A phenylalanine on a loop of bacterial holo-[acyl-carrier-protein] synthase marks this binding site, alongside a hydrophobic patch rimmed by charged residues. The binder is a helical miniprotein of 89 residues.

Target sequence: MIVGLGTDIVEVERIRRLVRSEAFLRKVFTEGERRYCDGKADPALSYAARFAAKEAVAKALGTGFGEHCALLDVEVVRSESGVPGVALSGAAAGRAHVMGIADWLLSLSHTDGMAIATALAQSRTVS

Starting binder: SSKAMVARLFRKIEARLRSGELLTEDDDDNIMFFIFLMQKYLDITPEEERRLEELYEEFEEAKDRGDEERKREIIIRILELGRRIMARQ

Folding the sequences together gives this model.
């Protein structure tokens, strides 16, 4: 059952100017996210998509960023096949547990100037 | 809400200025991030958007020169504008 949905869009250039700082990157993005994005030809595109993804997840939890969902609580992960996903920790994981969330679907896209993410939270369902 | 994150960062920056201590790179990052958060999460006018972009550029230039007095002047203006924007939300 779908129990949360969020989408977000962010300007790539606003992210690009912030990610020049290694200290900023460590505040917002996990080590796994930084390793992935820094390996890309234009890291800012991947960072922007991940910022949008974190916000999309926070919206799907119904919290936004704050006491119940920190930026670092949300990690965009990838399977071996390259499919993006969500890993939660901290307060965000607690919120997801209360909501009965078992799984996430995540979709990312971008143009040269904009990045978009959509996150869908699913409750436990035995099929 | 993510507006709560904007307000929390405002208070953190305000406290850092009030301390009188030398600003760190972490403080500089928080200022630039605060502008981004206002632009993303608050309802702002086109004129406020333009002013925030000007302040961002002025701050970045002062940071690159190591001009600590100028940085503090710009931070005060960012907080004044931020306070007005947040009060109107």
């Amino acid at each position: 059952m779908i129990v949360g949905l969020g989408t977000d869009i962010v300007e790539v250039e606003r992210i690009r100017r912030l990610v020049r700082s290694e200290a900023f990157l460590r505040k917002v993005f996990t080590e796994g996210e930084r390793r992935y994005c820094d390996g890309k030809a234009d890291p800012a595109l991947s960072y922007a998509a991940r910022f949008a993804a974190k916000e999309a997840v926070a919206k799907a939890l119904g919290t936004g960023f704050g006491e119940h969902c920190a930026l670092l609580d949300v990690e965009v992960v990838r399977s071996e096949s390259g499919v993006p996903g969500v890993a939660l920790s901290g307060a965000a994981a607690g919120r997801a547990h209360v909501m009965g969330i078992a799984d996430w679907l995540l979709s990312l896209s971008h143009t040269d100037g904009m990045a978009i993410a959509t996150a869908l939270a699913q409750s436990r369902t035995v099929s | 809400s993510s507006k709560a994150m904007v307000a929390r960062l405002f208070r953190k920056i305000e406290a850092r200025l009030r301390s009188g201590e030398l600003l760190t790179e972490d403080d500089d990052d928080n200022i630039m991030f605060f502008i981004f958060l206002m632009q993303k999460y608050l309802d702002i006018t086109p004129e406020e958007e333009r002013r925030l972009e000007e302040l961002y550029e002025e701050f970045e230039e002062a940071k690159d020169r190591g001009d600590e007095e100028r940085k503090r002047e710009i931070i005060i203006r960012i907080l004044e504008l931020g306070r007005r924007i947040m009060a109107r939300q």

All structures and effects on binding described here come from computer prediction, with nothing measured. Each trial mutates the parent, meaning the best design so far, and is compared with it.

## Trial 1: position 15

What does Ala15Gly do in the binder's first helix?

Result: It is predicted to be harmless. Neither residue makes steady contact with the target, and the parent stays.

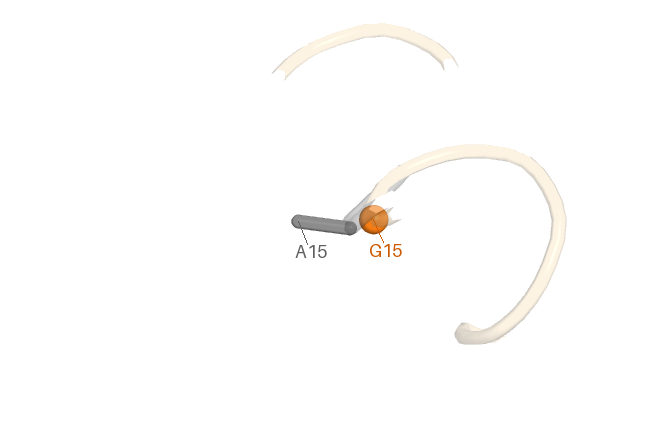
Ala15Gly, with no target residue near enough to draw; close-ups show old side chains in gray, new ones in orange and target residues in blue. Here and below, any dashes link polar atoms that lie close in one sampled model; the text counts only contacts that most of the models share.

## Trial 2: position 8

How does Arg8Ala, in the same helix, fare?

Result: Predicted affinity is about the same, so the parent stays. Arginine only grazes the target's Gly66 and Glu67, and alanine gives up that apparently dispensable contact.

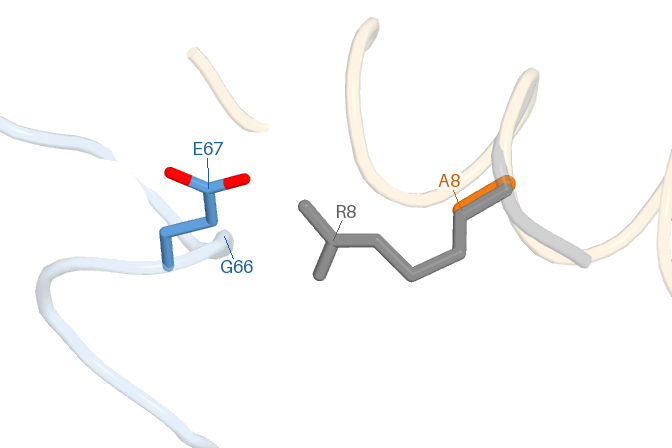
Arg8Ala beside the target's Gly66 and Glu67.

## Trial 3: positions 5, 41 and 86

What happens with Met5Phe, Tyr41Phe and Met86Phe together?

Result: The calculation favors the trio, which becomes the parent. Phe5 rests against the target's Phe65 and Leu71, as methionine did. In the second helix, Phe41 loses tyrosine's hydrogen bond to target Glu55 but still lies against it and now meets Phe65. Phe86 makes no steady target contact, and binder Ser1 loses its backbone hydrogen bond to Thr63. Aromatic packing around Phe65 may explain the gain, though no mutation is tested alone.

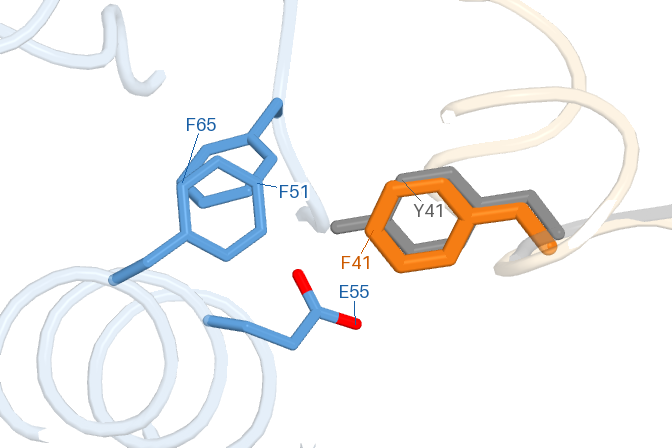
Tyr41Phe with the target's Phe51, Glu55 and Phe65.

## Trial 4: positions 2, 8 and 29

What follows from Ser2Trp, Arg8Asn and Asp29Ile?

Result: The set is computed to be unfavorable and is dropped. Trp2 keeps a hydrogen bond to target Glu55 but trades serine's bond to the Phe65 backbone for packing. Asn8 makes no steady contact, and Ile29 replaces a hydrogen bond to target Ser21 with packing against Ser21 and Phe24. Binder Phe41 shifts from Phe65 to Phe51, suggesting that the bulky tryptophan crowds this corner.

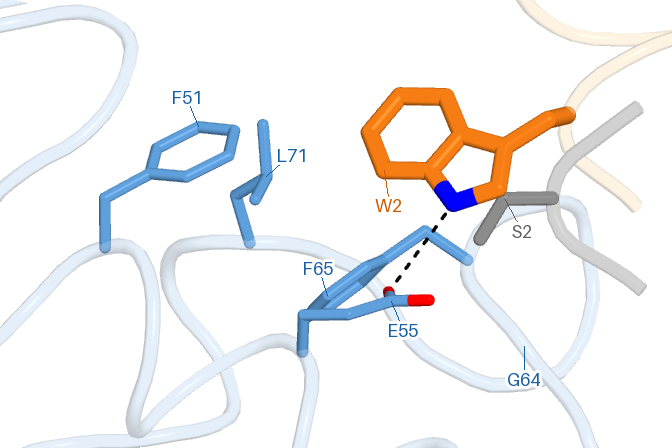
Ser2Trp near the target's Glu55, Gly64 and Phe65.

## Trial 5: positions 33 and 56

What do Phe33Lys and Tyr56Trp do?

Result: Predicted affinity is much lower, and the parent stands. The variant has no reliably modelled placement. In the parent, Phe33 of the second helix nestles against the target's Phe24, Phe51 and Leu71, while Tyr56 of the third covers Arg17 and Leu18. Burying a charge in that hydrophobic patch is a likely cost, though tryptophan may contribute.

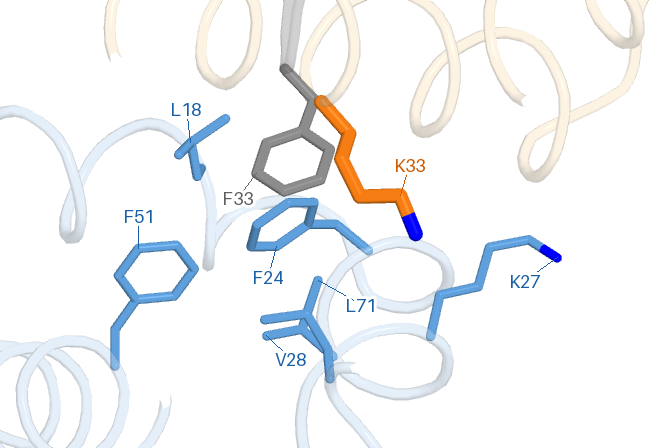
Phe33Lys among the target's Phe24, Val28, Phe51 and Leu71.

## Trial 6: positions 29 and 56

How do Asp29Glu and Tyr56Phe compare with the parent?

Result: The pair is computed to be neutral and is not kept. Glu29 retains the hydrogen bond to target Ser21, and Phe56 still covers Arg17 and Leu18, so tyrosine's hydroxyl seems unnecessary. Binder Glu53 loses its salt bridge to Arg14 without evident cost.

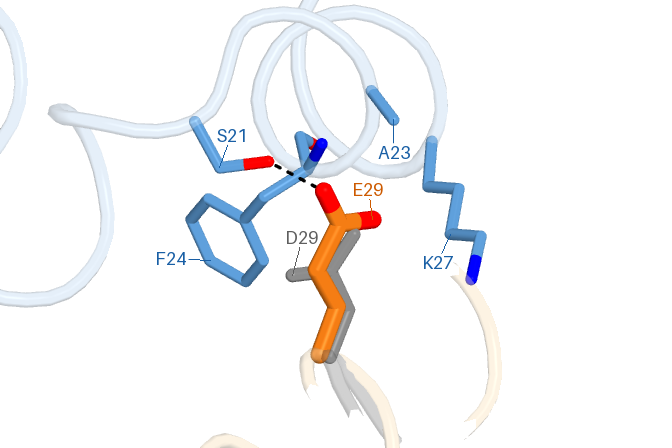
Asp29Glu near the target's Ser21, Ala23 and Phe24.

## Trial 7: position 32

What is the effect of Met32Phe in the second helix?

Result: It is predicted to impair binding and is discarded. Both side chains merely brush target Leu18. Binder Glu60 loses a salt bridge to Arg20, but the local contacts offer no clear explanation.

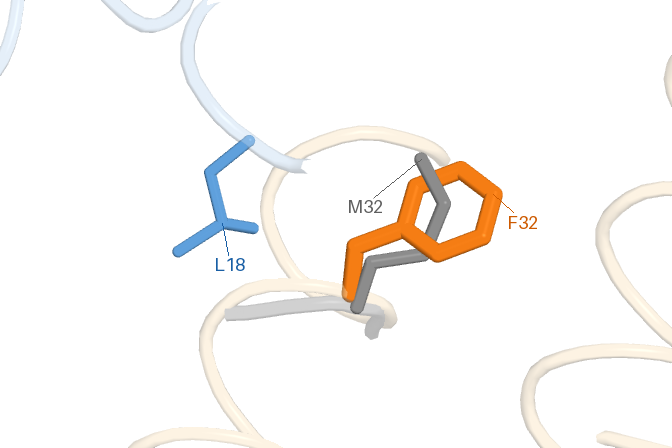
Met32Phe beside the target's Leu18.

## Trial 8: positions 36 and 53

What comes of Phe36Ile with Glu53Arg?

Result: The calculation strongly disfavors the pair, so the parent stays. No dependable binding arrangement emerges. The parent's Phe36 fits among the target's Val10, Arg14, Ile15, Leu18 and Phe51, and its Glu53 pairs with Arg14 and Arg17. Isoleucine may underfill the pocket, and arginine may repel those positive charges; either could be responsible.

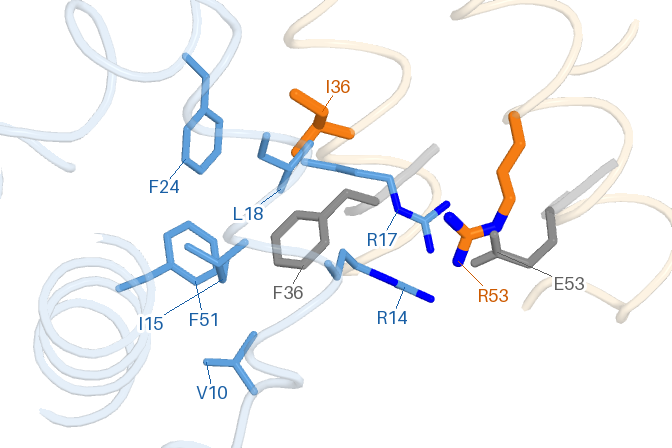
Phe36Ile and Glu53Arg with the target's Val10, Arg14, Arg17, Leu18 and Phe51.

## Trial 9: positions 30 and 49

How does the binder respond to Asn30His and Glu49Lys?

Result: Together they are predicted to be very harmful and are dropped. The binder's position becomes uncertain. In the parent, Asn30 hydrogen-bonds to target Lys27 and Glu49 forms a salt bridge with Arg14. Lysine would turn that attraction into repulsion, though histidine's share is unknown.

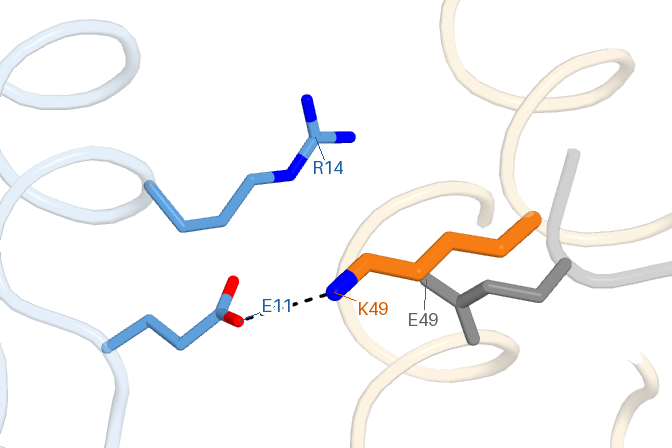
Glu49Lys near the target's Glu11 and Arg14.

## Trial 10: position 2

What does Ser2Asp do at the start of the first helix?

Result: It is predicted to improve binding and joins the parent. Asp2 keeps the hydrogen bond to the backbone of target Phe65, and binder Ser1 regains its backbone bond to Thr63. Better seating against this loop may be the reason. The contacts explain the gain only partly, since serine's bond to Glu55 gives way to two negative charges close together.

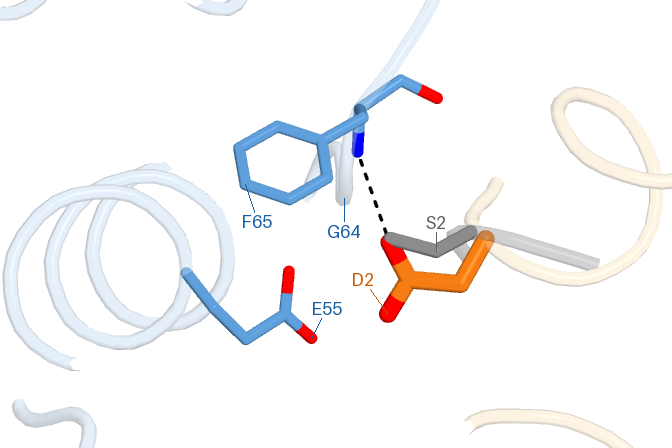
Ser2Asp with the target's Glu55, Gly64 and Phe65.

## Trial 11: positions 29, 33 and 49

What happens when Asp29Ala, Phe33His and Glu49Ala are combined?

Result: Predicted affinity is lower, and the parent is retained. Ala29 exchanges the hydrogen bond to target Ser21 for packing against Ala23, Phe24 and Lys27. His33 keeps Phe24 but loses Phe51 and Leu71, while Ala49 forfeits the salt bridge to Arg14. The lost hydrophobic contact and charge pairing are both plausible causes.

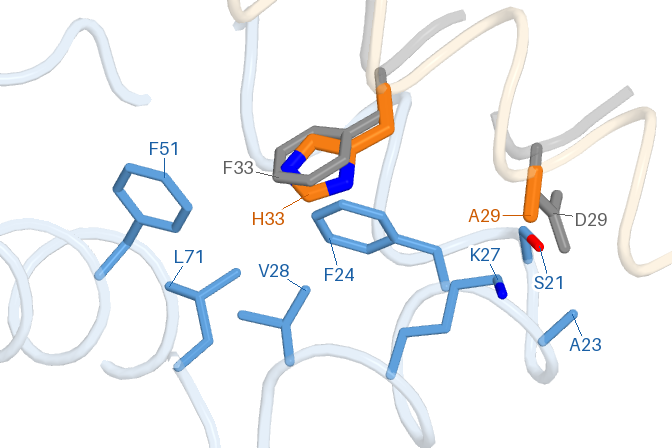
Phe33His and Asp29Ala with the target's Ser21, Phe24, Lys27, Phe51 and Leu71.

## Trial 12: positions 33 and 39

How do Phe33Ile and Gln39Arg fare?

Result: They are computed to be highly unfavorable and are not kept. The complex cannot be modelled with confidence. Isoleucine may lack phenylalanine's reach across the target's Phe24, Phe51 and Leu71. Gln39 lies against target Arg14 in the parent, so arginine there could also bring repulsion.

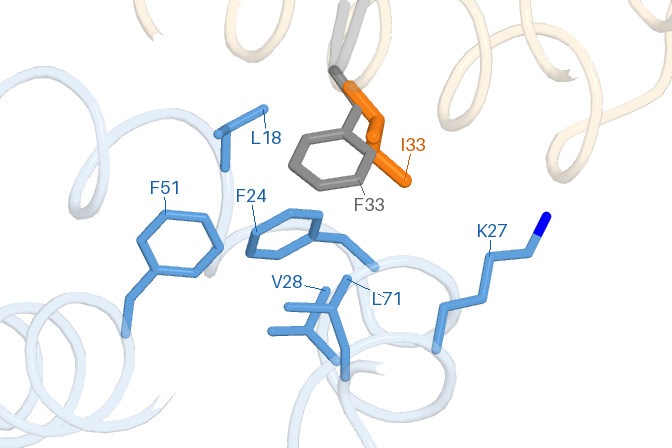
Phe33Ile among the target's Phe24, Phe51 and Leu71.

## Trial 13: positions 29 and 30

What do Asp29Ala and Asn30Asp do together in the second helix?

Result: The pair is predicted to be helpful and is carried forward. Ala29 gives up the hydrogen bond to target Ser21 and tucks against Ala23 and Phe24. Asp30 turns a hydrogen bond with Lys27 into a salt bridge, and binder Phe33 now also reaches Val28, although binder Lys12 comes near the like-charged Lys27. Closer packing and charge pairing may both contribute.

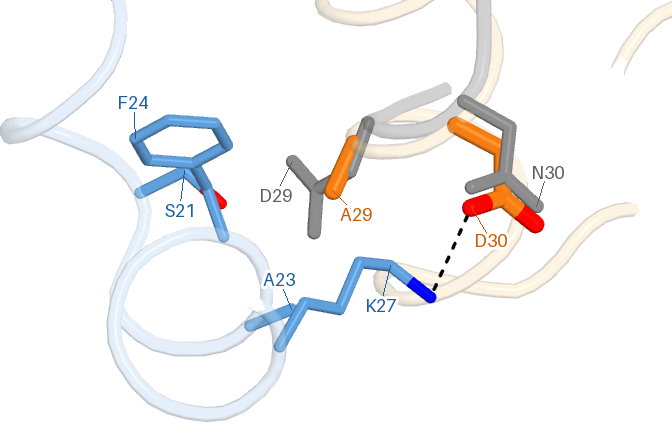
Asp29Ala and Asn30Asp with the target's Ser21, Ala23, Phe24 and Lys27.

## Trial 14: position 29

What does Ala29Arg do to this parent?

Result: It is predicted to impair binding severely, so alanine stays. No trustworthy placement is found. Where alanine sits against the target's Ala23 and Phe24, a long, positive side chain probably crowds the surface and repels nearby Lys27.

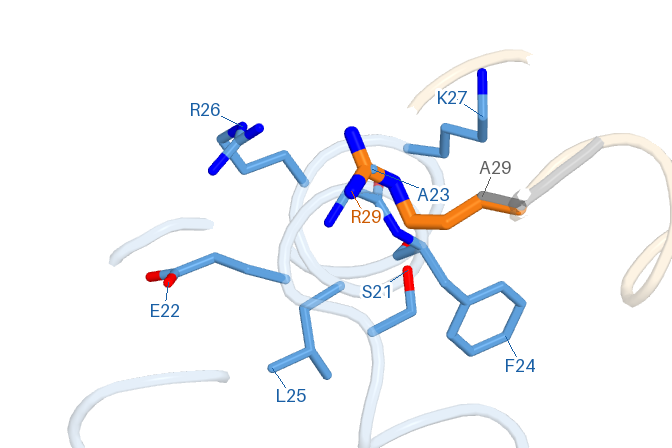
Ala29Arg, laid onto the parent's pose, near the target's Ala23, Phe24, Arg26 and Lys27.

## Trial 15: positions 2, 32 and 49

What follows from Asp2Lys, Met32Leu and Glu49Pro?

Result: The set is disfavored by the calculation and dropped. Lys2 loses the hydrogen bond to the backbone of target Phe65 and approaches the like-charged Lys59, while binder Ser1 lets go of Thr63. Leu32, like methionine, only skims Leu18. Pro49 loses the salt bridge to Arg14, as does binder Glu53, and proline may strain the helix. These effects cannot be separated.

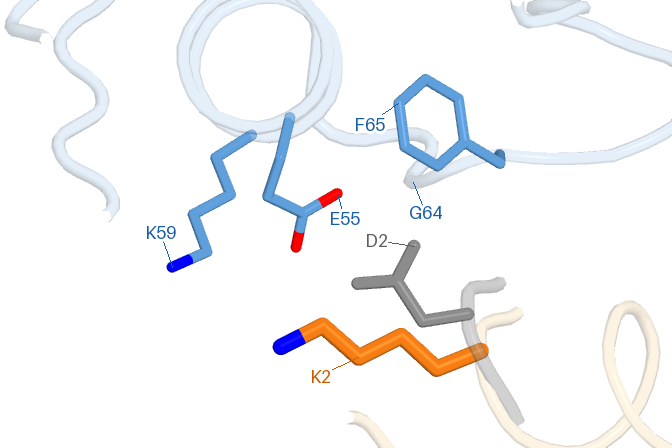
Asp2Lys with the target's Glu55, Lys59 and Phe65.

## Trial 16: position 30

What difference does Asp30Glu make?

Result: Predicted affinity is essentially unchanged, and the parent stays. Both acids form a salt bridge with target Lys27, suggesting that either length serves.

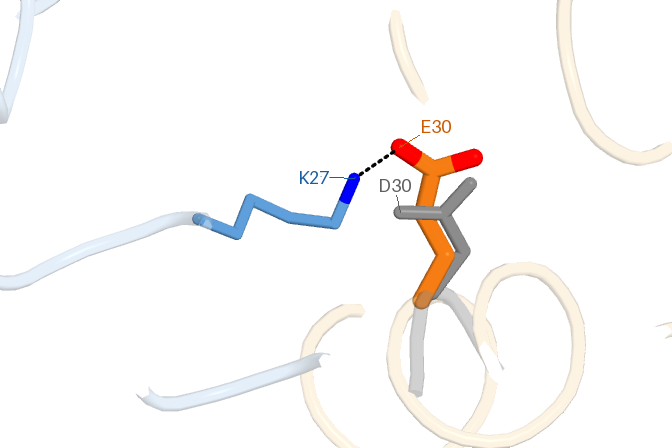
Asp30Glu facing the target's Lys27.

## The final design

The best design comes from trial 13 and carries Ser2Asp, Met5Phe, Asp29Ala, Asn30Asp, Tyr41Phe and Met86Phe. Its interface is confidently modelled, and its predicted affinity is much higher than the starting binder's.

Final binder: SDKAFVARLFRKIEARLRSGELLTEDDDADIMFFIFLMQKFLDITPEEERRLEELYEEFEEAKDRGDEERKREIIIRILELGRRIFARQ

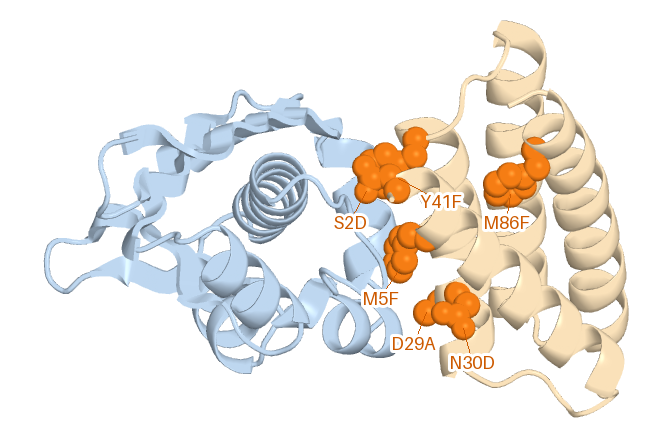
The final complex, with the target in pale blue, the binder in pale orange and side chains that differ from the start as orange spheres.

## What does this target want from a binder?

The predictions favor an aromatic center: binder Phe33 against the target's Phe24, Val28, Phe51 and Leu71, and Phe36 among Val10, Ile15, Leu18 and Phe51. Every variant replacing either fares worse, though always with other mutations present. Binder Phe5 and Phe41 meet target Phe65, and tyrosine or phenylalanine at binder position 56 covers Arg17 and Leu18.

Around this center, they favor acids facing the target's positive rim: Asp26 and either acid at position 30 for Lys27, Glu49 and Glu53 for Arg14 and Arg17, and Glu60 for Arg20. Binder Lys40, never varied, pairs with target Asp8. Aspartate suits binder position 2, where it bonds to the Phe65 backbone, and alanine suits position 29 alongside Asp30.

The calculations argue against arginine at binder position 29 and phenylalanine at 32. From combined mutations only, they also caution against positive charge at 2, 33, 39, 49 or 53, and tryptophan at 2.